Interviewer: A strand tyrosine, offering its broad aromatic ring, marks this site on an HTH DNA binding domain-containing protein from Haladaptatus.

The target is: MPTIIEFTVPADEFPLGQIFQDFPDVEIELERMIPTNHALIPYFWVWGPKITNIAAHFKDNPAVQSVDFVDEVEGGGLFRTKWNTDVEGILKGIAEIDIVLLSATGSETKWQFELRTVDSTGITQFQRYCKDNNIDITITRLYALSEMRTGEQYHITTDQEEALIAAFEAGYFNEPREVTLKDIAQEMEITRQSLAARLRRGYRNLIANTLLHETE

The starting nanobody, numbered sequentially rather than by an antibody scheme, is: QVQLVESGGGLVQAGGSLRLSCAASGSTSNINSMGWYRQAPGKQRELVAVINKDGSIFYADSVEGRSTISSDNAKNTVYLQLSSLKPEDTAVYYCNAIPRSEEIRGRYQDYWGQGTQVTVSS

The predicted pose of the binder on its target:
């Protein structure tokens, strides 16, 4: 069963964490990539005020060879770096163990990581790596995923999923709408009332499990 | 909805043992993982042990070799046996249940109990 681990480390466990001494109000987010043997993640976002002043401070970082400002959005900027080689630590551990980095964010106090493994053995291996390398992790959440069917992750029945997909593919959700519930129900060989009920229950479950994070 | 009720906390002398129980009620068929977390004063909440629906088990380093997590599926109850207790095991222990969901950061549901105090005296 695929397993998720969420954990924190102190801010200085990753080389970019030195910047927080001078810029305590920013947050750093690593671009979502799987690290390779050839390079660390070359892209990162910086969120917060005064991002144009930050590039110079990365040049003083011993783990960073160069930093380029790539793009600006509201409230943040994207940067590209060339890392100095032989950077040891948590990203090297992630790259050497068969695990997927889902997110990594850093602030003045800590880095927060979210990893996905094929099963719980990958998490045990990663915890061993951290212990052997004196990386102080605090595991804040750990759980298995169930990915048997797309609808199950949102608590949608097979009938609800079928109705939602049929309505979507027929153009019911388009603007302007391309079909009626009557047309879809006739193709599915059910009543219009039955289709409407399935769609409404499907919407409710999607909203509860995506926007509200809860199912009744 | 899922409700979690912890029991078994209390005061125990160092070197002693304690068994925590967490009974789940409500819509329990969707639960994929159950576990125990603890929070000492001034510290962040941390994992103690997790048991997954497939029977796989994980222990935090701080309690490995001193704890056993188990489940009774007929009672929807998860147990944490702690032995060789130390003063640093003093914390509020929380039961956690995670329903079947695909995680996206900030897009998943947890259920938490109210917590039970464990105090280990020398």
């Amino acid at each position: 069963m695929p397993t998720i681990i969420e954990f924190t480390v102190p801010a200085d466990e990753f080389p970019l964490g030195q910047i927080f001494q001078d810029f305590p109000d920013v947050e750093i987010e690593l671009e979502r990539m799987i690290p390779t043997n050839h390079a660390l993640i070359p892209y990162f976002w910086v969120w917060g005020p005064k991002i144009t002043n930050i590039a110079a401070h990365f040049k003083d970082n011993p783990a960073v060879q160069s930093v380029d400002f790539v793009d600006e959005v509201e409230g943040g900027g994207l940067f590209r770096t060339k890392w100095n080689t032989d950077v040891e630590g948590i990203l090297k551990g992630i790259a050497e163990i068969d695990i997927v980095l889902l997110s990594a964010t850093g602030s003045e106090t800590k880095w927060q990581f979210e990893l996905r493994t094929v099963d719980s053995t990958g998490i045990t291996q990663f915890q061993r790596y951290c212990k052997d390398n004196n990386i102080d992790i605090t595991i804040t959440r750990l759980y298995a995923l169930s990915e048997m069917r797309t609808g199950e992750q949102y608590h949608i029945t097979t009938d609800q999923e079928e109705a939602l997909i049929a309505a979507f593919e027929a153009g019911y959700f388009n603007e302007p709408r391309e079909v009626t519930l009557k047309d879809i129900a006739q193709e599915m060989e059910i009543t219009r009332q039955s289709l409407a009920a399935r769609l409404r229950r499907g919407y409710r479950n999607l909203i509860a499990n995506t926007l509200l994070h809860e199912t009744e | 909805q899922v409700q979690l009720v912890e029991s078994g906390g209390g005061l125990v002398q160092a070197g002693g043992s304690l068994r925590l129980s967490c009974a789940a009620s409500g819509s329990t068929s969707n639960i994929n993982s159950m576990g125990w977390y603890r929070q000492a004063p001034g510290k962040q909440r941390e994992l103690v042990a997790v048991i997954n629906k497939d029977g796989s088990i994980f222990y935090a380093d701080s309690v490995e070799g001193r704890s056993t997590i188990s489940s009774d599926n007929a009672k929807n109850t998860v147990y944490l046996q702690l032995s060789s207790l130390k003063p640093e095991d003093t914390a509020v222990y929380y039961c956690n249940a995670i329903p079947r969901s695909e995680e996206i950061r900030g897009r998943y549901q947890d259920y938490w109990g109210q917590g039970t105090q464990v105090t280990v005296s020398s």

How do they meet?

Designer: The binder's framework lies along target residues T138 to L142, while its CDR loops gather around that tyrosine, Y143. Every structure here, and every gain, loss or tie, is a computed estimate rather than a measurement.

Interviewer: The first round changes the binder from N to D at position 52 and G to N at position 106. What happens?

Designer: N52, in CDR2, rests against target A144; G106, in CDR3, has no steady partner. The pair ranks lower and is dropped. No reliable pose emerges, so contacts cannot explain why.

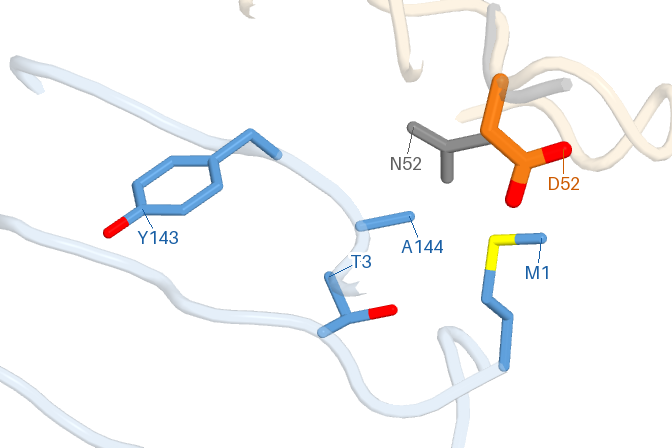
N to D at position 52, overlaid on the earlier pose, with the old side chain gray, the new orange, and target residues including Y143 and A144 blue. Dashes in these pictures mark polar contacts in a single prediction; the text goes by what most predictions agree on, which may be fewer bonds.

Interviewer: And K to S at position 53, with Y to L at position 108?

Designer: K53 has no lasting contact, and Y108, in CDR3, grazes target R141 and Y143. This variant outperforms in silico, becoming the best design so far. S53 brushes target M1, while L108 settles against R141 and Y143. Leucine may fit there more snugly, though either replacement could be responsible.

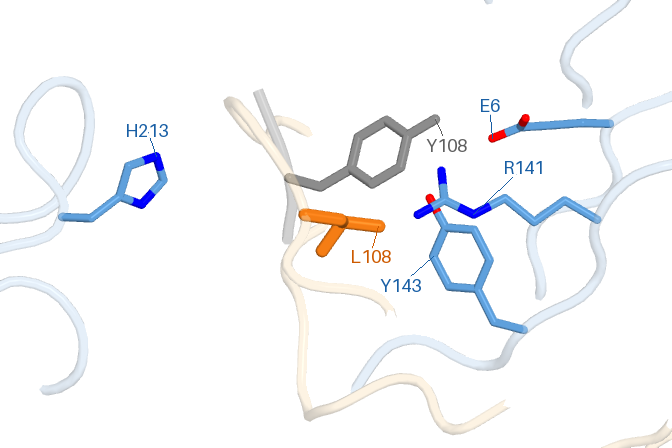
Y to L at position 108, with target R141 and Y143.

Interviewer: What about F to Q at position 58 and E to Y at position 102?

Designer: F58, in CDR2, lies against target I123, Q127, I139 and L142; E102, in CDR3, meets target Q153. The pair is predicted to be very harmful. There is no dependable pose, plausibly because polar glutamine covers that largely hydrophobic patch poorly.

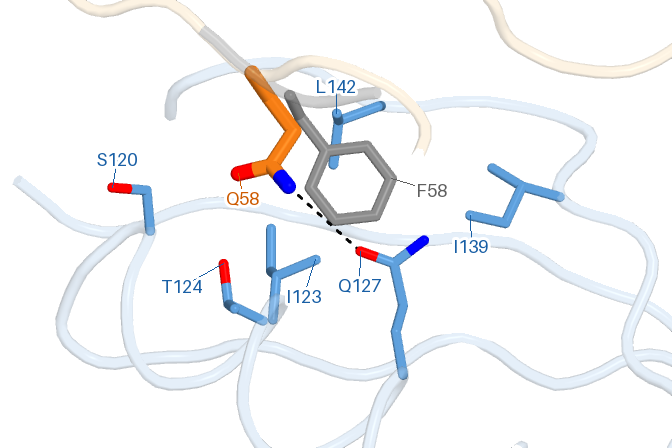
F to Q at position 58, with target I123, Q127, I139 and L142.

Interviewer: Take N to D at position 52 with E to K at position 102.

Designer: The originals touch target A144 and Q153, respectively. The variant ranks far lower, without a convincing pose. Both rounds containing D52 suffer, suggesting that a partly buried charge is costly, but neither isolates it.

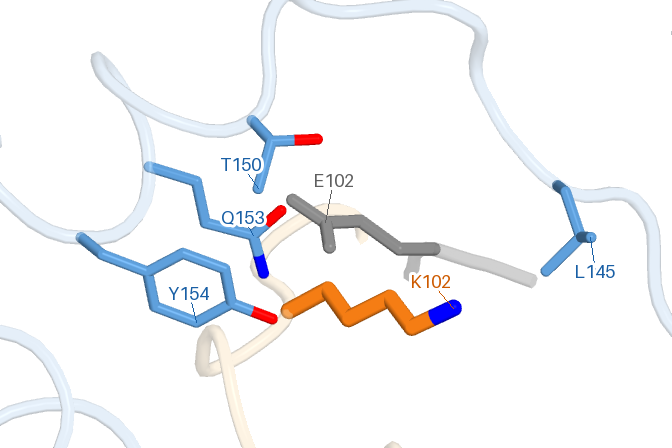
E to K at position 102, overlaid on the earlier pose, with target Q153 and Y154.

Interviewer: How do S to L at position 33 and F to Y at position 58 fare?

Designer: S33, in CDR1, touches target Y143 and hydrogen-bonds to the A144 backbone; F58 covers the hydrophobic patch. Together the replacements are predicted to diminish binding sharply, and the pose is uncertain. Leucine may crowd the strand, or tyrosine's hydroxyl may suit the patch poorly.

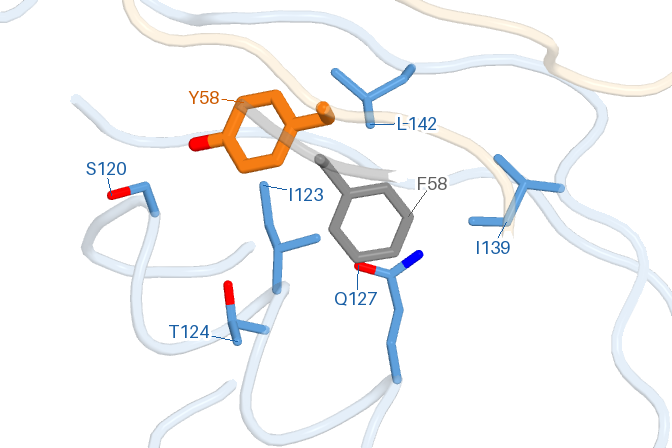
F to Y at position 58, with target I123, I139 and L142.

Interviewer: Next come I to E at position 98 and I to L at position 104.

Designer: Both are in CDR3. I98 leans on target R141 and Y143, while I104 skims target R32 and Y154. This design underperforms badly in silico, with no trustworthy pose. Burying glutamate beside the ring may cost more than the nearby arginine repays.

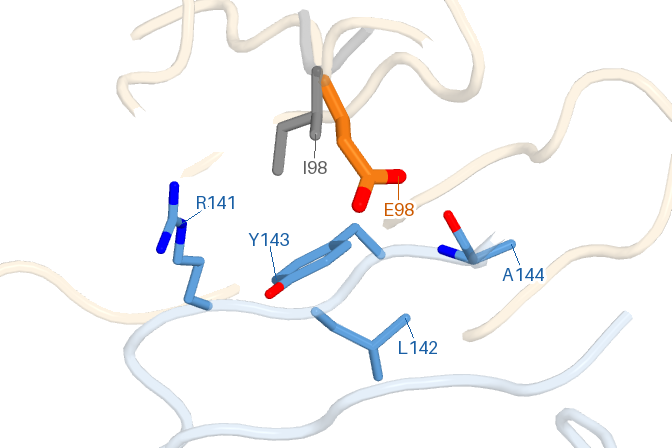
I to E at position 98, overlaid on the earlier pose, with target R141 and Y143.

Interviewer: And S to R at position 33, with D to V at position 110?

Designer: S33 bonds to the target's A144 backbone, and D110, in CDR3, forms a salt bridge with target R141. The pair ranks much lower and cannot be placed reliably. Valine cannot keep that bridge, and arginine, like leucine, may be too large at 33.

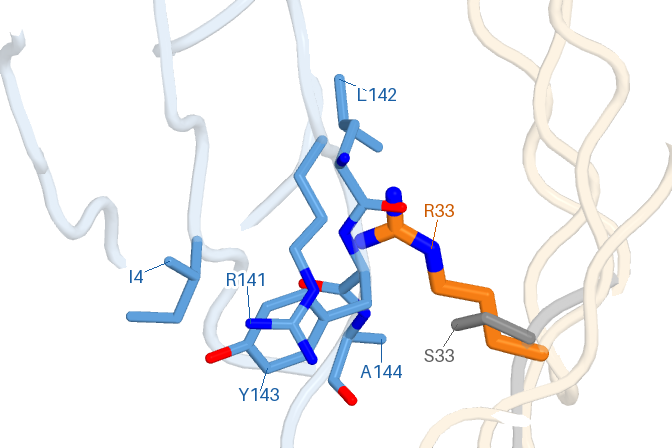
S to R at position 33, overlaid on the earlier pose, with target Y143 and A144.

Interviewer: What of S to K at position 101 and L to Y at position 108?

Designer: S101 shares a backbone hydrogen bond with target S146; L108 contacts target R141 and Y143. The combination is predicted to be harmless but is not kept. K101 grazes target S146 and M148, Y108 meets Y143 and L145, and binder R100 gains a salt bridge to target E152. These may offset what is lost, so leucine's earlier contribution stays uncertain.

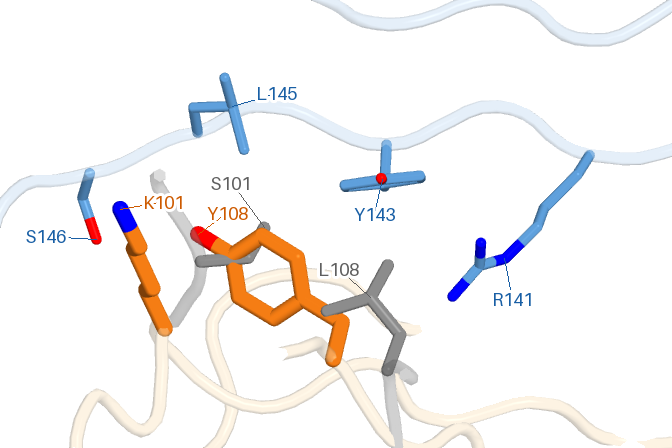
L to Y at position 108 and S to K at position 101, with the old binder overlaid on the new pose and target Y143, L145 and S146.

Interviewer: Then D to P at position 54 and I to T at position 98?

Designer: D54, in CDR2, touches target M1; I98 touches target R141 and Y143. The ranking is about level, so neither is carried forward. P54 only brushes M1, T98 retains Y143, and binder S33 loses its contacts. Threonine, branched and uncharged, may imitate isoleucine where glutamate cannot.

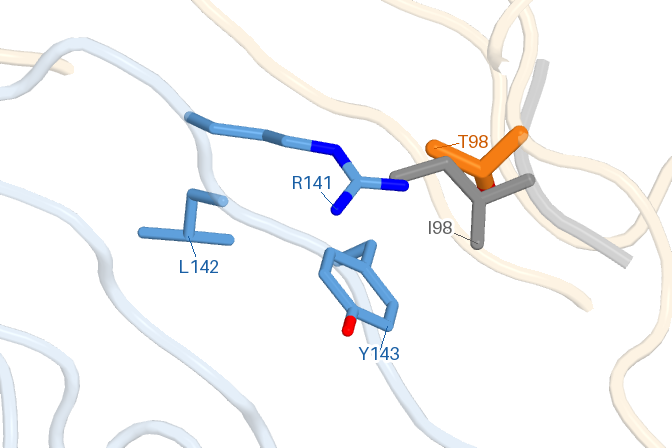
I to T at position 98, with target R141, L142 and Y143.

Interviewer: Consider R to K at position 100 and R to P at position 105.

Designer: In CDR3, R100 lies against target S146 and M148, while R105 just reaches target E114. The pair is predicted to boost binding and joins the best design so far. K100 keeps M148, P105 nestles against target I4 and L102, and binder E102 gains target E147. Proline's nonpolar ring plausibly suits those hydrophobic neighbours, though its effect is not isolated.

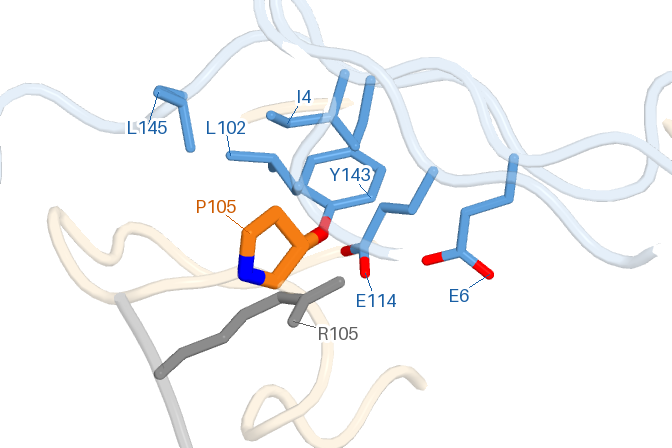
R to P at position 105, with the old binder overlaid on the new pose and target I4, L102 and E114.

Interviewer: What follows from D to V at position 54 and P to I at position 99?

Designer: D54 rests on target M1; P99 has no regular partner. The pair is predicted to be strongly harmful. V54 skims target M1, S146 and E147, and I99 finds nothing steady. The pose shifts: binder I98 gains target R141, but binder S33 loses its contacts and framework Y37 its hydrogen bond to the target's L142 backbone. Proline may have been shaping CDR3.

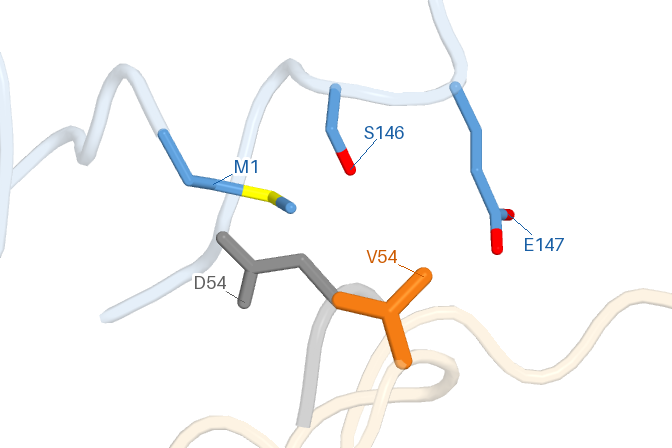
D to V at position 54, with target M1, S146 and E147.

Interviewer: Now N to D at position 32, N to L at position 52 and E to P at position 102.

Designer: N32, in CDR1, and N52 both hydrogen-bond to the target's A144 backbone; E102 touches target E147 and M148. The trio ranks higher and is carried forward. L52 lies against target Y143, while D32 and P102 make only glancing contacts. In a shifted pose, binder S33 loses its contacts, D54 leaves target M1, and binder D54, S56 and F58 all engage target S120, the first two through hydrogen bonds. This reseating of CDR2 may explain the gain.

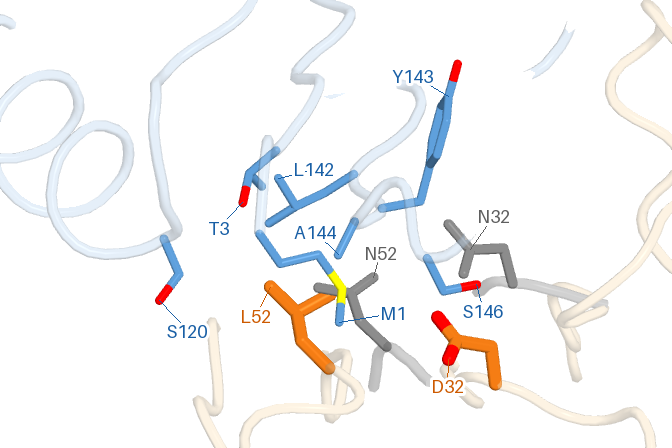
N to L at position 52 and N to D at position 32, with target S120, Y143 and A144.

Interviewer: How about T to I at position 28 and S to D at position 101?

Designer: T28, in CDR1, has no stable contact; S101 now hydrogen-bonds to target E147. The predicted effect is neutral, and neither is retained. Neither new residue holds a contact, while binder S33 regains target Y143. The E147 bond seems dispensable.

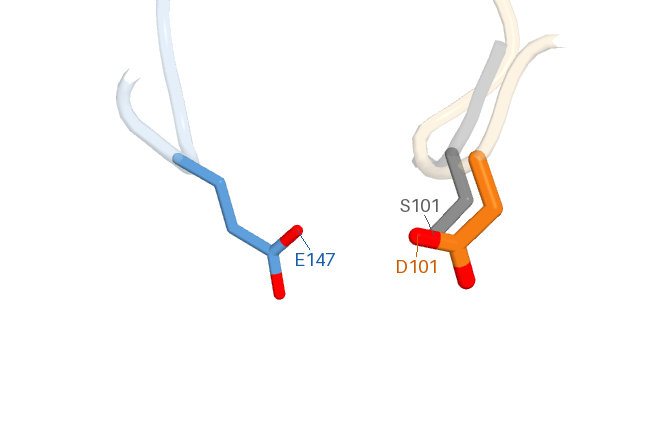
S to D at position 101, with target E147.

Interviewer: And P to Q at position 99, with G to K at position 106?

Designer: P99 lacks a steady partner, and G106 brushes target R149 and T150. The variant underperforms in silico. Q99 stays unengaged and K106 grazes target Q153. The binder moves, gaining contacts at target Y143 and A144 but losing some at S120 and T124. Again, altered loop shape may be responsible.

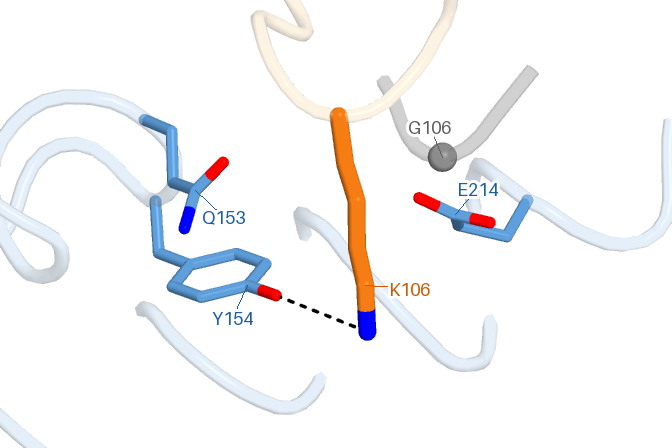
G to K at position 106, with the old binder overlaid on the new pose and target Q153 and Y154.

Interviewer: What about K to P at position 100, E to Y at position 103 and L to P at position 108?

Designer: K100 skims target S146 and E147, E103 has no consistent contact, and L108 rests on target R141 and Y143. The set is predicted to diminish binding. P100 brushes S146, Y103 stays free, and P108 keeps both partners, adding a backbone hydrogen bond to R141. As the pose shifts, CDR1 gains contacts and binder S101 loses its bond. The contacts do not clearly explain the decline.

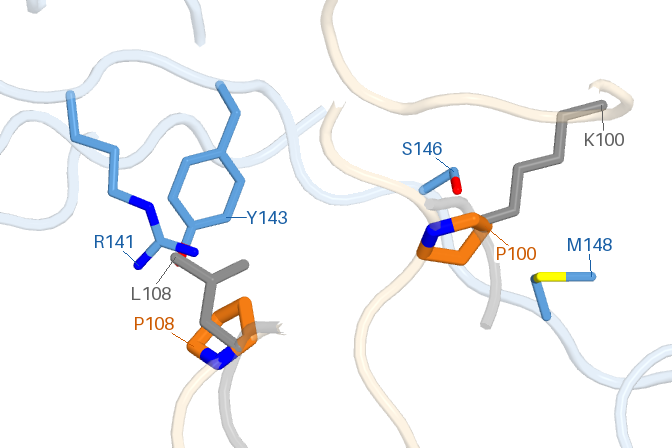
L to P at position 108 and K to P at position 100, with the old binder overlaid on the new pose and target R141, Y143 and S146.

Interviewer: Which design comes out on top?

Designer: The one carrying D32, L52, S53, K100, P102, P105 and L108. It ranks far higher than the start, with a confidently predicted interface.

Its sequence is: QVQLVESGGGLVQAGGSLRLSCAASGSTSNIDSMGWYRQAPGKQRELVAVILSDGSIFYADSVEGRSTISSDNAKNTVYLQLSSLKPEDTAVYYCNAIPKSPEIPGRLQDYWGQGTQVTVSS

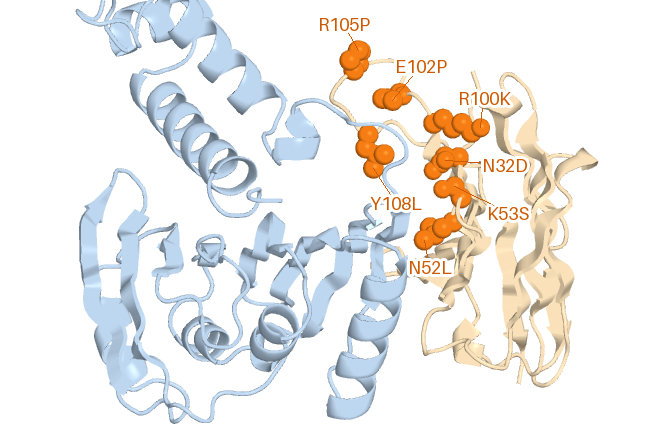
The final complex, with the target pale blue, the binder pale orange and side chains differing from the start as orange spheres.

Interviewer: So what does this target want from a binder?

Designer: The predictions favor a framework that follows the target's strand: binder L47 and Y37 hydrogen-bond to the backbone of target I139 and L142, and binder Q44 to target T8 and K110, though these positions are never varied. They favor phenylalanine at 58 on the hydrophobic patch, uncharged side chains at 52, 98 and 108 around target Y143, and aspartate at 110 opposite target R141. The top design also offers small polar side chains at 54 and 56 to target S120.

Since replacements always come in groups, the cautions are inferences: avoid negative charge at 52 or 98, bulk at 33, added polarity at 58 and losing proline at 99.